Designing a helical minibinder against Mini-ribonuclease 3

The site on Mini-ribonuclease 3 from Candidatus Egerieicola poses a problem of mixed chemistry. Aliphatic and aromatic side chains lie close to acidic and basic ones, so a binder has to cover nonpolar surface without stranding polar groups. All structures and binding outcomes here were computed, and none was measured.

Target sequence: MDSPKLCNPLVLAYQGDVVYELLVRRRLIETTRLGVSALHRETVKRVCAHYQSQAMEILEPMLTQEELEIYKRGRNASSHVPRHADVLEYRRATGFEALFGYLSLSGQEQRLEELFEAFWQPPQSPAKSK

Starting binder, 94 residues: GIDEIADELYLAYFDLKVKIFELFKLILSKGDNEEALEILAKYLEYKHEFYEVVKRYDEDDDDDDDIDEFKELLEKMKKLAKRAEKVVKKLKKQ

The two are predicted to dock like this:
């Protein structure tokens, strides 16, 4: 990959979707003893647009100018909103994915982990949810 | 019932993912294509819709409103998968 910064933001967002889900699933496996069904449910909570949009509230102030530009290009790449979707959340999620895709394709694995750590929320204890 | 439709939606989503990955590989190897990029954009849109629908299904007791959303998304994913297949075949001929 010669210049990830020049990639189409939708290509970056597709890559980021894959990379981010991997990060979520790996973290859950490494830090919990969840069974398969619970692992799936906790993954679903964290890969949805709402969660990704909220993560950007934490991430945006810590981004470099270059990272912010990538995020904004991804955010601006989405022109349609699904039924029942919040437009802002959907666009922010695409920007989030473009950012993660960019960092992945440019080999910035330490920065990926740093950003992921900033917003990661471990699963709530099942015993306390009742 | 809703469980059968949810299973169908998961299967359609995974089928779509396979087809989109093939399309993605062709974008990387042959460069940008306007229709391929449009399909990729719709995939990202439907993928987020999928996780929202599945999250509500996992959190709620059975709800009739969910059935209509599942069926609508299922049809959209099936149509996009067929469209992706056609574009993949077209790009491979080039």
């Amino acid at each position: 990959m010669d210049s990830p910064k020049l990639c189409n933001p939708l290509v970056l967002a597709y890559q980021g979707d894959v990379v981010y889900e991997l990060l979520v699933r790996r973290r859950l496996i490494e830090t919990t003893r969840l069974g398969v069904s619970a692992l799936h449910r906790e993954t679903v909570k964290r890969v949805c647009a709402h969660y990704q949009s909220q993560a950007m509230e934490i991430l945006e102030p810590m981004l470099t100018q270059e990272e912010l530009e990538i995020y904004k290009r991804g955010r601006n790449a989405s022109s349609h909103v699904p039924r029942h979707a919040d437009v802002l959340e959907y666009r922010r999620a695409t920007g989030f994915e473009a950012l993660f895709g960019y960092l992945s394709l440019s080999g910035q694995e330490q920065r990926l982990e740093e950003l992921f750590e900033a917003f990661w929320q471990p699963p709530q204890s099942p015993a306390k949810s009742k | 019932g809703i469980d059968e439709i949810a299973d169908e939606l998961y299967l359609a989503y995974f089928d779509l993912k396979v087809k989109i990955f093939e399309l993605f590989k062709l974008i990387l190897s042959k460069g940008d294509n306007e229709e391929a990029l449009e399909i990729l954009a719709k995939y990202l849109e439907y993928k987020h819709e999928f996780y929202e629908v599945v999250k509500r299904y996992d959190e709620d007791d059975d709800d009739d409103d969910d059935i209509d959303e599942f069926k609508e998304l299922l049809e959209k994913m099936k149509k996009l998968a067929k469209r992706a297949e056609k574009v993949v075949k077209k790009l491979k001929k080039q």

Each mutant was made from the best design so far and compared with it. Edits always refer to the binder.

1. F24L with K47R was predicted to bind far worse. Binder F24 had lain against target V11 and Y14, while K47 formed salt bridges with target D17 and E97. The mutant could not be placed reliably on the target. A smaller side chain at 24 or a bulkier cation at 47 could have been responsible, and both edits were dropped.

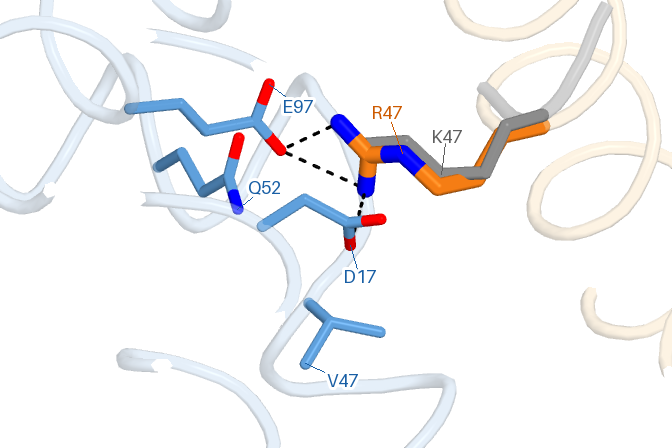
Binder edit K47R near target D17 and E97, with the old side chain gray, the new one orange and target residues blue. Only one of the repeated predictions is pictured each time, with dashes for its possible hydrogen bonds; some don't hold up in repeat predictions, and the text doesn't count them.

2. With E45F, computed binding went up. The glutamate on helix 2 had touched target P82, with a backbone hydrogen bond to target Y90. The phenylalanine rested against target S78, P82 and Y90, and an aromatic ring plausibly suited those proline and tyrosine surfaces. Although binder H48 lost its hydrogen bond to target E97, the edit was kept.

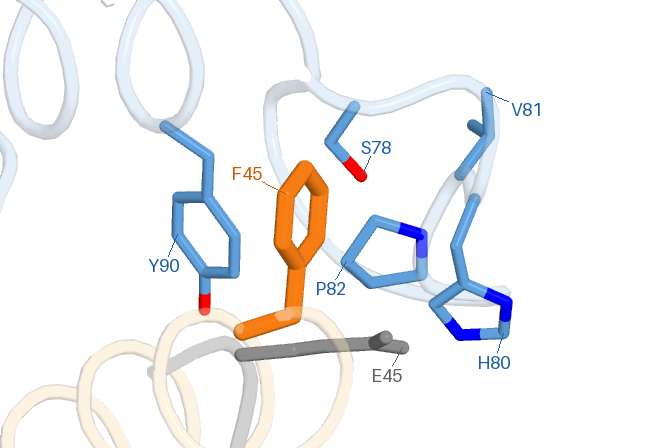
Binder edit E45F beside target S78, P82 and Y90.

3. L40K ranked far lower and was discarded. Binder L40 had nestled among target L10, V11 and Y14, and with lysine there was no dependable model of the complex. Burying a charge in that nonpolar patch probably cost too much.

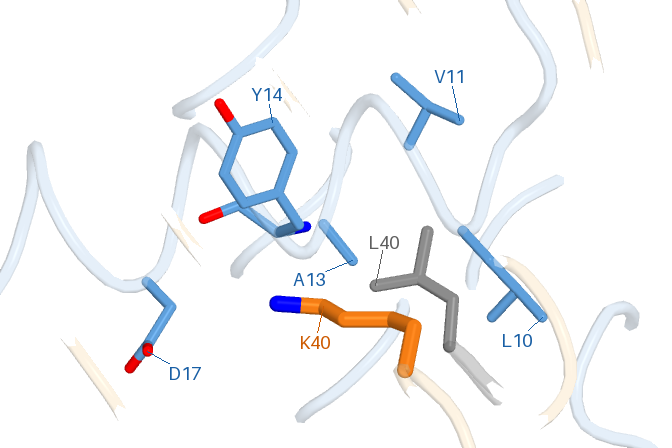
Binder edit L40K with target L10, V11 and Y14.

4. F24Y, A41G, F45E and K90E together left computed binding about level. Binder Y24 retained the old ring contacts and added a hydrogen bond to target Q15, while G41 only grazed target L10. The restored E45 hydrogen-bonded to the backbone of target H80, and binder position 90 stayed out of contact. Gains and losses may have cancelled, and nothing was carried forward.

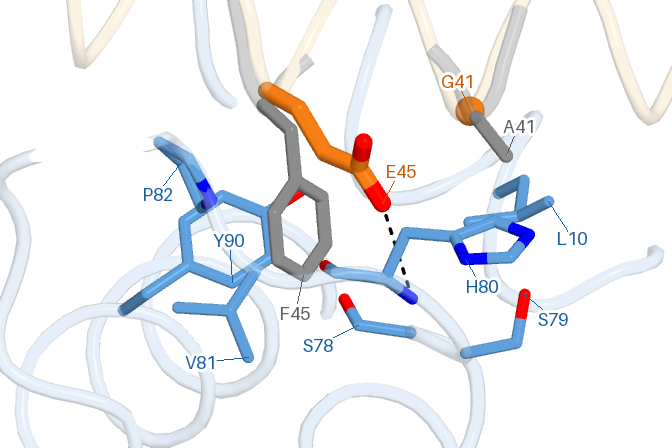
Binder edits F45E and A41G near target L10, H80, P82 and Y90.

5. The set F24Y, L44F, F45D and K47L was predicted to diminish binding sharply. Binder Y24 again reached target Q15, F44 spread from target A13 onto L10 and Y14, and D45 hydrogen-bonded to target H80 and Y90. Binder L47 still touched target D17 but could not form the salt bridges to D17 and E97. That loss was a likely cause, though crowding at 44 could also have contributed. The set was dropped.

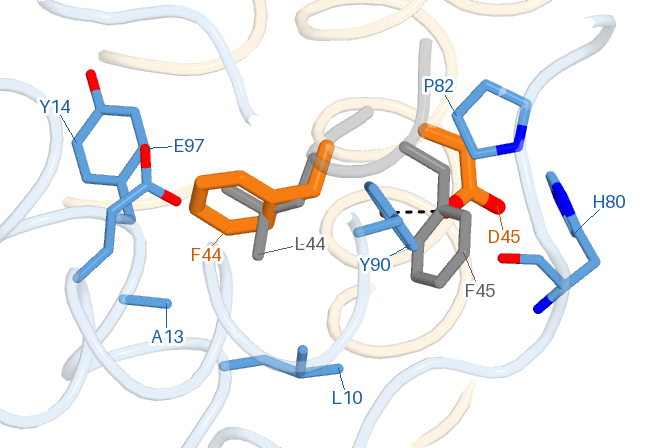
Binder edits F45D and L44F with target L10, A13, Y14, H80 and Y90.

6. F24Y paired with D58Y was expected to enhance affinity. On helix 1, the tyrosine stayed against target V11 and Y14 and used its hydroxyl to bond with Q15. On helix 2, the aspartate had touched only target R41, whereas Y58 covered H40 too. Both edits added interactions, so neither could take sole credit, and both were kept.

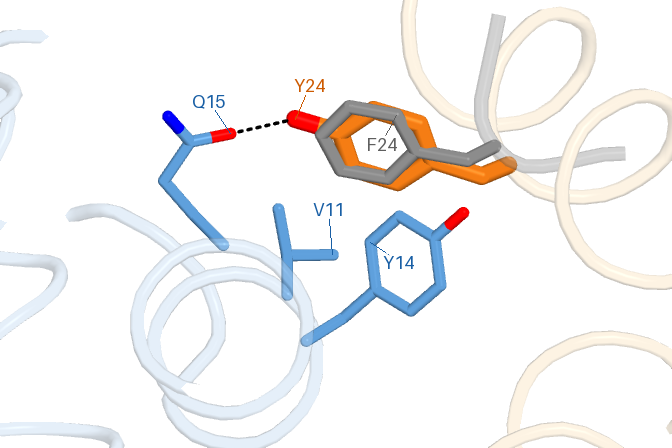
Binder edit F24Y beside target V11, Y14 and Q15.

7. Combining D15N, A41G, K42F and E52S raised computed binding. Binder K42 had made no lasting contact, but F42 lay against the target loop at H80 and P82. Binder G41 eased away from target L10, S52 skimmed target Y90, and position 15 remained off the interface. The new ring contact was a plausible but untested explanation. All four edits went forward.

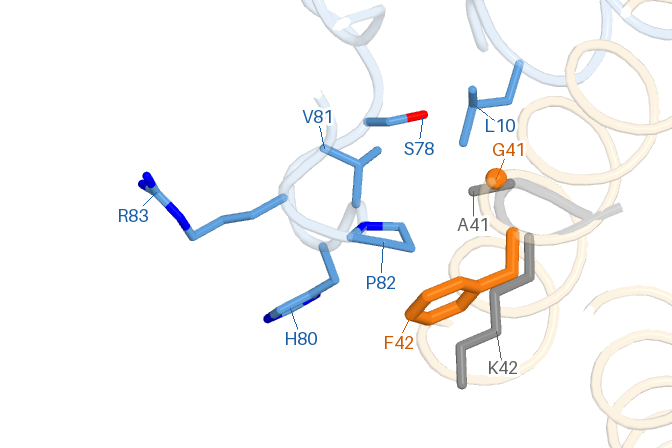
Binder edits K42F and A41G near target L10, H80 and P82.

8. L40E, K55E and Y58W sent computed binding steeply down, and no trustworthy pose emerged. Binder L40 had covered the nonpolar patch, K55 had touched target K45 and C48, and Y58 had lain across target H40, R41 and V44. Given mutant 3, a charge at 40 was the leading suspect, though it was not isolated here. None was retained.

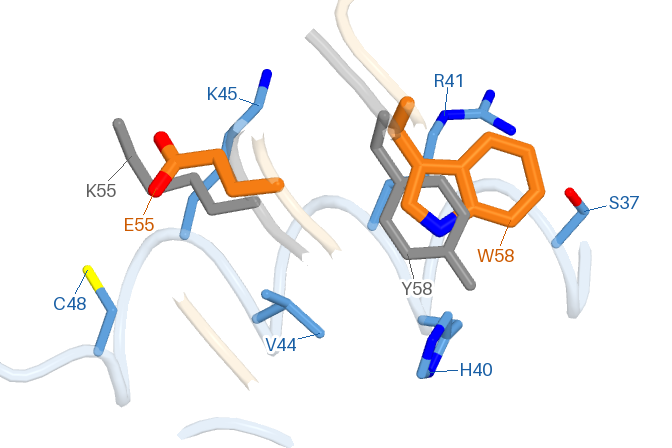
Binder edits Y58W and K55E with target H40, R41, V44, K45 and C48.

9. F21N, G41V and S52A ranked about the same as the best design so far. Binder N21 hydrogen-bonded to target Y14, which F21 had hardly reached. Binder V41 made fuller contact with target L10 and S78, and position 52 stayed marginal. The added contacts brought no predicted benefit, so the edits were left behind.

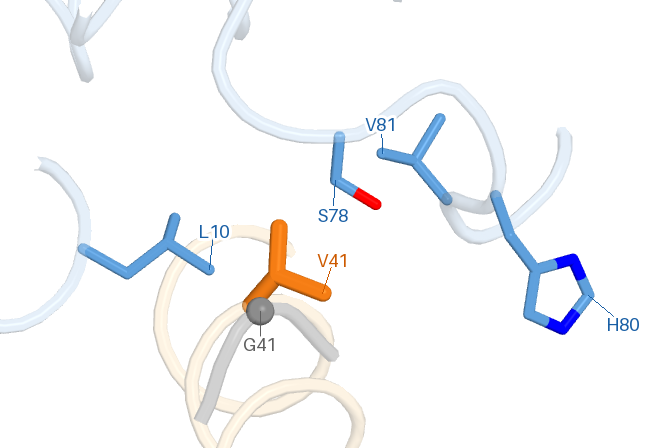
Binder edit G41V beside target L10 and S78.

10. F21K, L28M and H48A were predicted to boost binding. Binder K21 was as peripheral as the phenylalanine had been, while M28 settled against target M1. Binder H48 had touched target A49, Y90 and A93 and hydrogen-bonded to T94 and the Y90 backbone, whereas alanine kept only contact with Y90. Binder Y51 regained a hydrogen bond to target E21. Perhaps the smaller residue let helix 2 seat better, but the contacts did not clearly explain the gain. All three were kept.

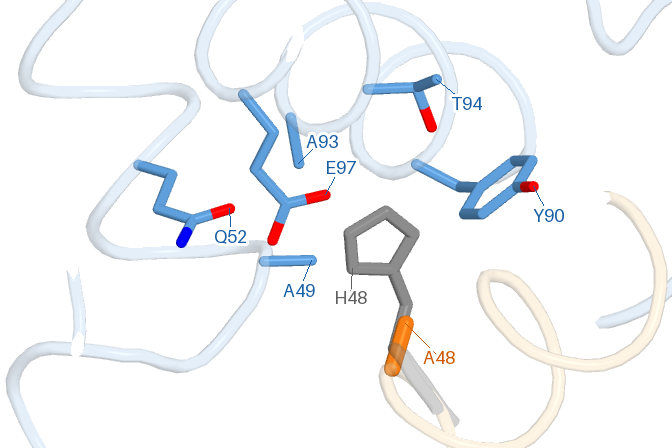
Binder edit H48A near target A49, Y90, A93 and T94.

11. K47A alone was expected to reduce affinity severely. The lysine had paired with target D17 and E97, and alanine made no stable contact at all. This was the cleanest evidence that those neighbouring carboxylates favored a positive partner, and it fitted the result with leucine in mutant 5. The lysine stayed.

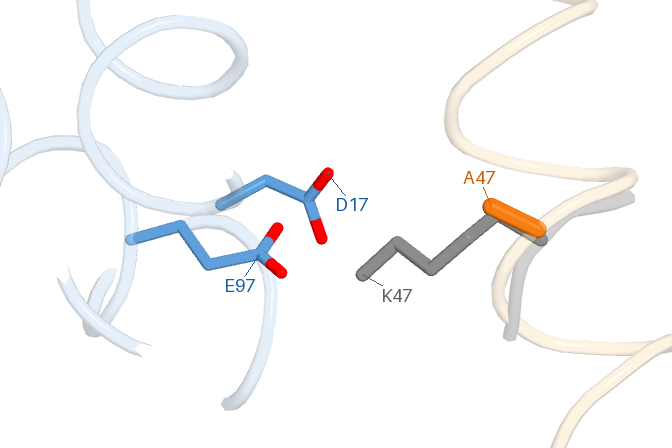
Binder edit K47A facing target D17 and E97.

12. With Y10F, Y24I, L44Y and E49D, the binder ranked much lower. Binder F10 lost contact with target H40, and I24 lost the hydrogen bond to target Q15. Binder Y44 bonded to the target backbone at L10 and Y14, and D49 to target H84 and Y90. Meanwhile binder L40 came away from target V11 and Y14, and Y43 from Y14. The large ring at 44 may have pried that patch open. The set was discarded.

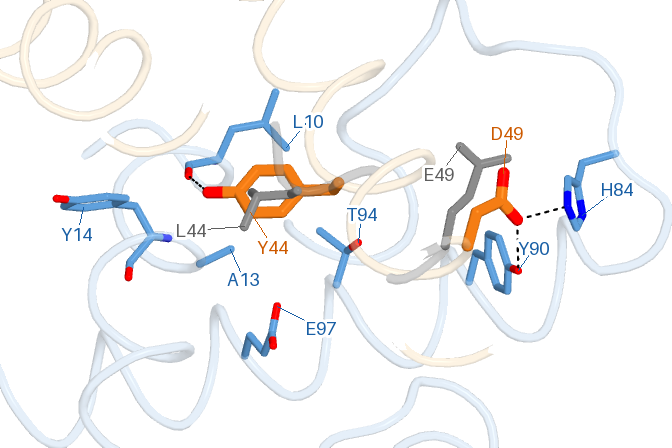
Binder edits L44Y and E49D with target L10, A13, Y14, H84 and Y90.

13. Y24K, D32V, L40I and Y58Q were predicted to bind far worse and were dropped. Binder K24 preserved the contacts with target V11, Y14 and Q15, but brought a charge beside nonpolar surface. Binder I40 touched target L10 instead of V11 and Y14, Q58 gave up target H40, and V32 lost a faint contact with target N8. The shift at 40 hinted that shape mattered as well as hydrophobicity, though blame could not be assigned.

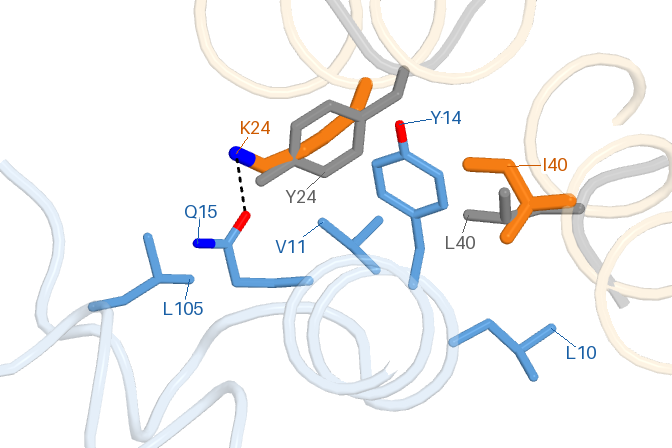
Binder edits Y24K and L40I near target L10, V11, Y14 and Q15.

14. Computed binding held steady with E38D, E69D and L73V. Binder D38 just brushed target H80, D69 lost a marginal contact with target H84, and position 73 touched the target in neither form. These conservative changes lay at or beyond the rim, and none was adopted.

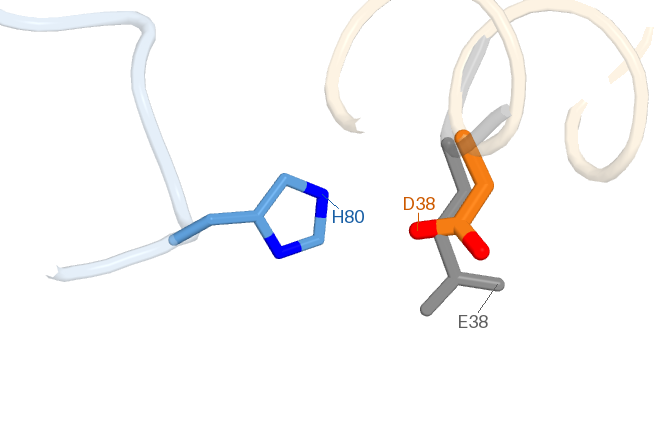
Binder edit E38D near target H80.

15. L37V with Y58W made little difference to predicted affinity and was not kept. Binder V37 exchanged contact with target N8 for L10. Binder W58 covered target H40, R41 and V44 as tyrosine had, without the hydrogen bond to H40. Either ring seemed adequate, which made Y58W an unlikely cause of the fall in mutant 8.

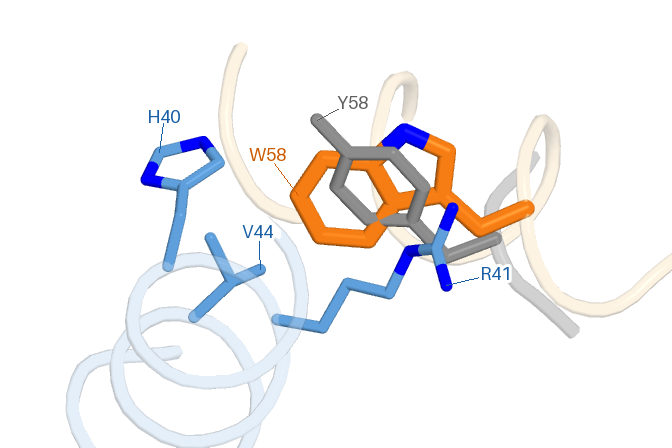
Binder edit Y58W against target H40, R41 and V44.

16. L73V by itself left the ranking essentially unchanged. Neither side chain at this helix 3 position made lasting contact with the target, and the leucine was retained.

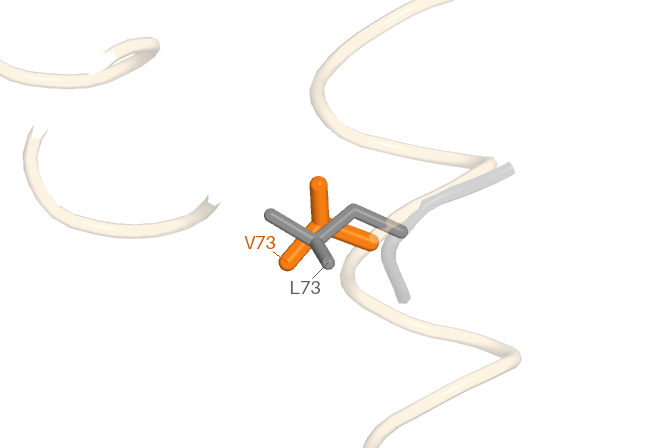
Binder edit L73V, with no target residue close enough to be drawn.

17. F45A with E49D was predicted to bind about as well as the best design so far. Binder A45 still touched target V81 and Y90 and added P82. Unlike the glutamate, D49 hydrogen-bonded to the target backbone at R83, H84 and A85. Those bonds may have offset the missing ring, so phenylalanine did not appear indispensable. Neither edit was carried forward.

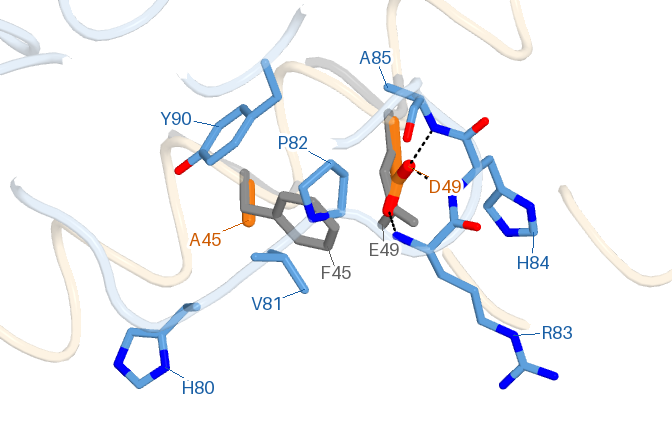
Binder edits F45A and E49D along target V81, P82, R83, H84, A85 and Y90.

The best design overall was mutant 10, which had a confidently modelled interface and was predicted to bind far better than the start. It carried D15N, F21K, F24Y, L28M, A41G, K42F, E45F, H48A, E52S and D58Y.

Final sequence: GIDEIADELYLAYFNLKVKIKELYKLIMSKGDNEEALEILGFYLFYKAEFYSVVKRYYEDDDDDDDIDEFKELLEKMKKLAKRAEKVVKKLKKQ

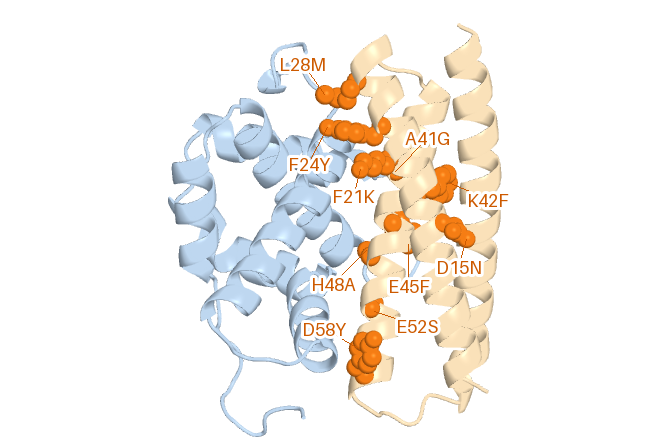
The final complex, with the target pale blue, the binder pale orange and side chains that differ from the start as orange spheres.

The predictions favored a binder anchored through helix 2, with lysine at 47 facing target D17 and E97 and leucine at 40 against target V11 and Y14. Single edits supported both. With less direct evidence, they favored tyrosine at 24 for target V11, Y14 and Q15, an aromatic at 58 over target H40 and R41, and alanine at 48 beside target Y90. Phenylalanine at 45 helped on its own, although other arrangements along that target loop did about as well. Binder Y10, Y43, Y51 and V54 completed the interface without being tested singly.

The changes to avoid were a charge at 40, removal of the lysine at 47 and, more tentatively, a large ring at 44, where leucine met target A13. Extra contacts at the rim did not reliably improve computed binding.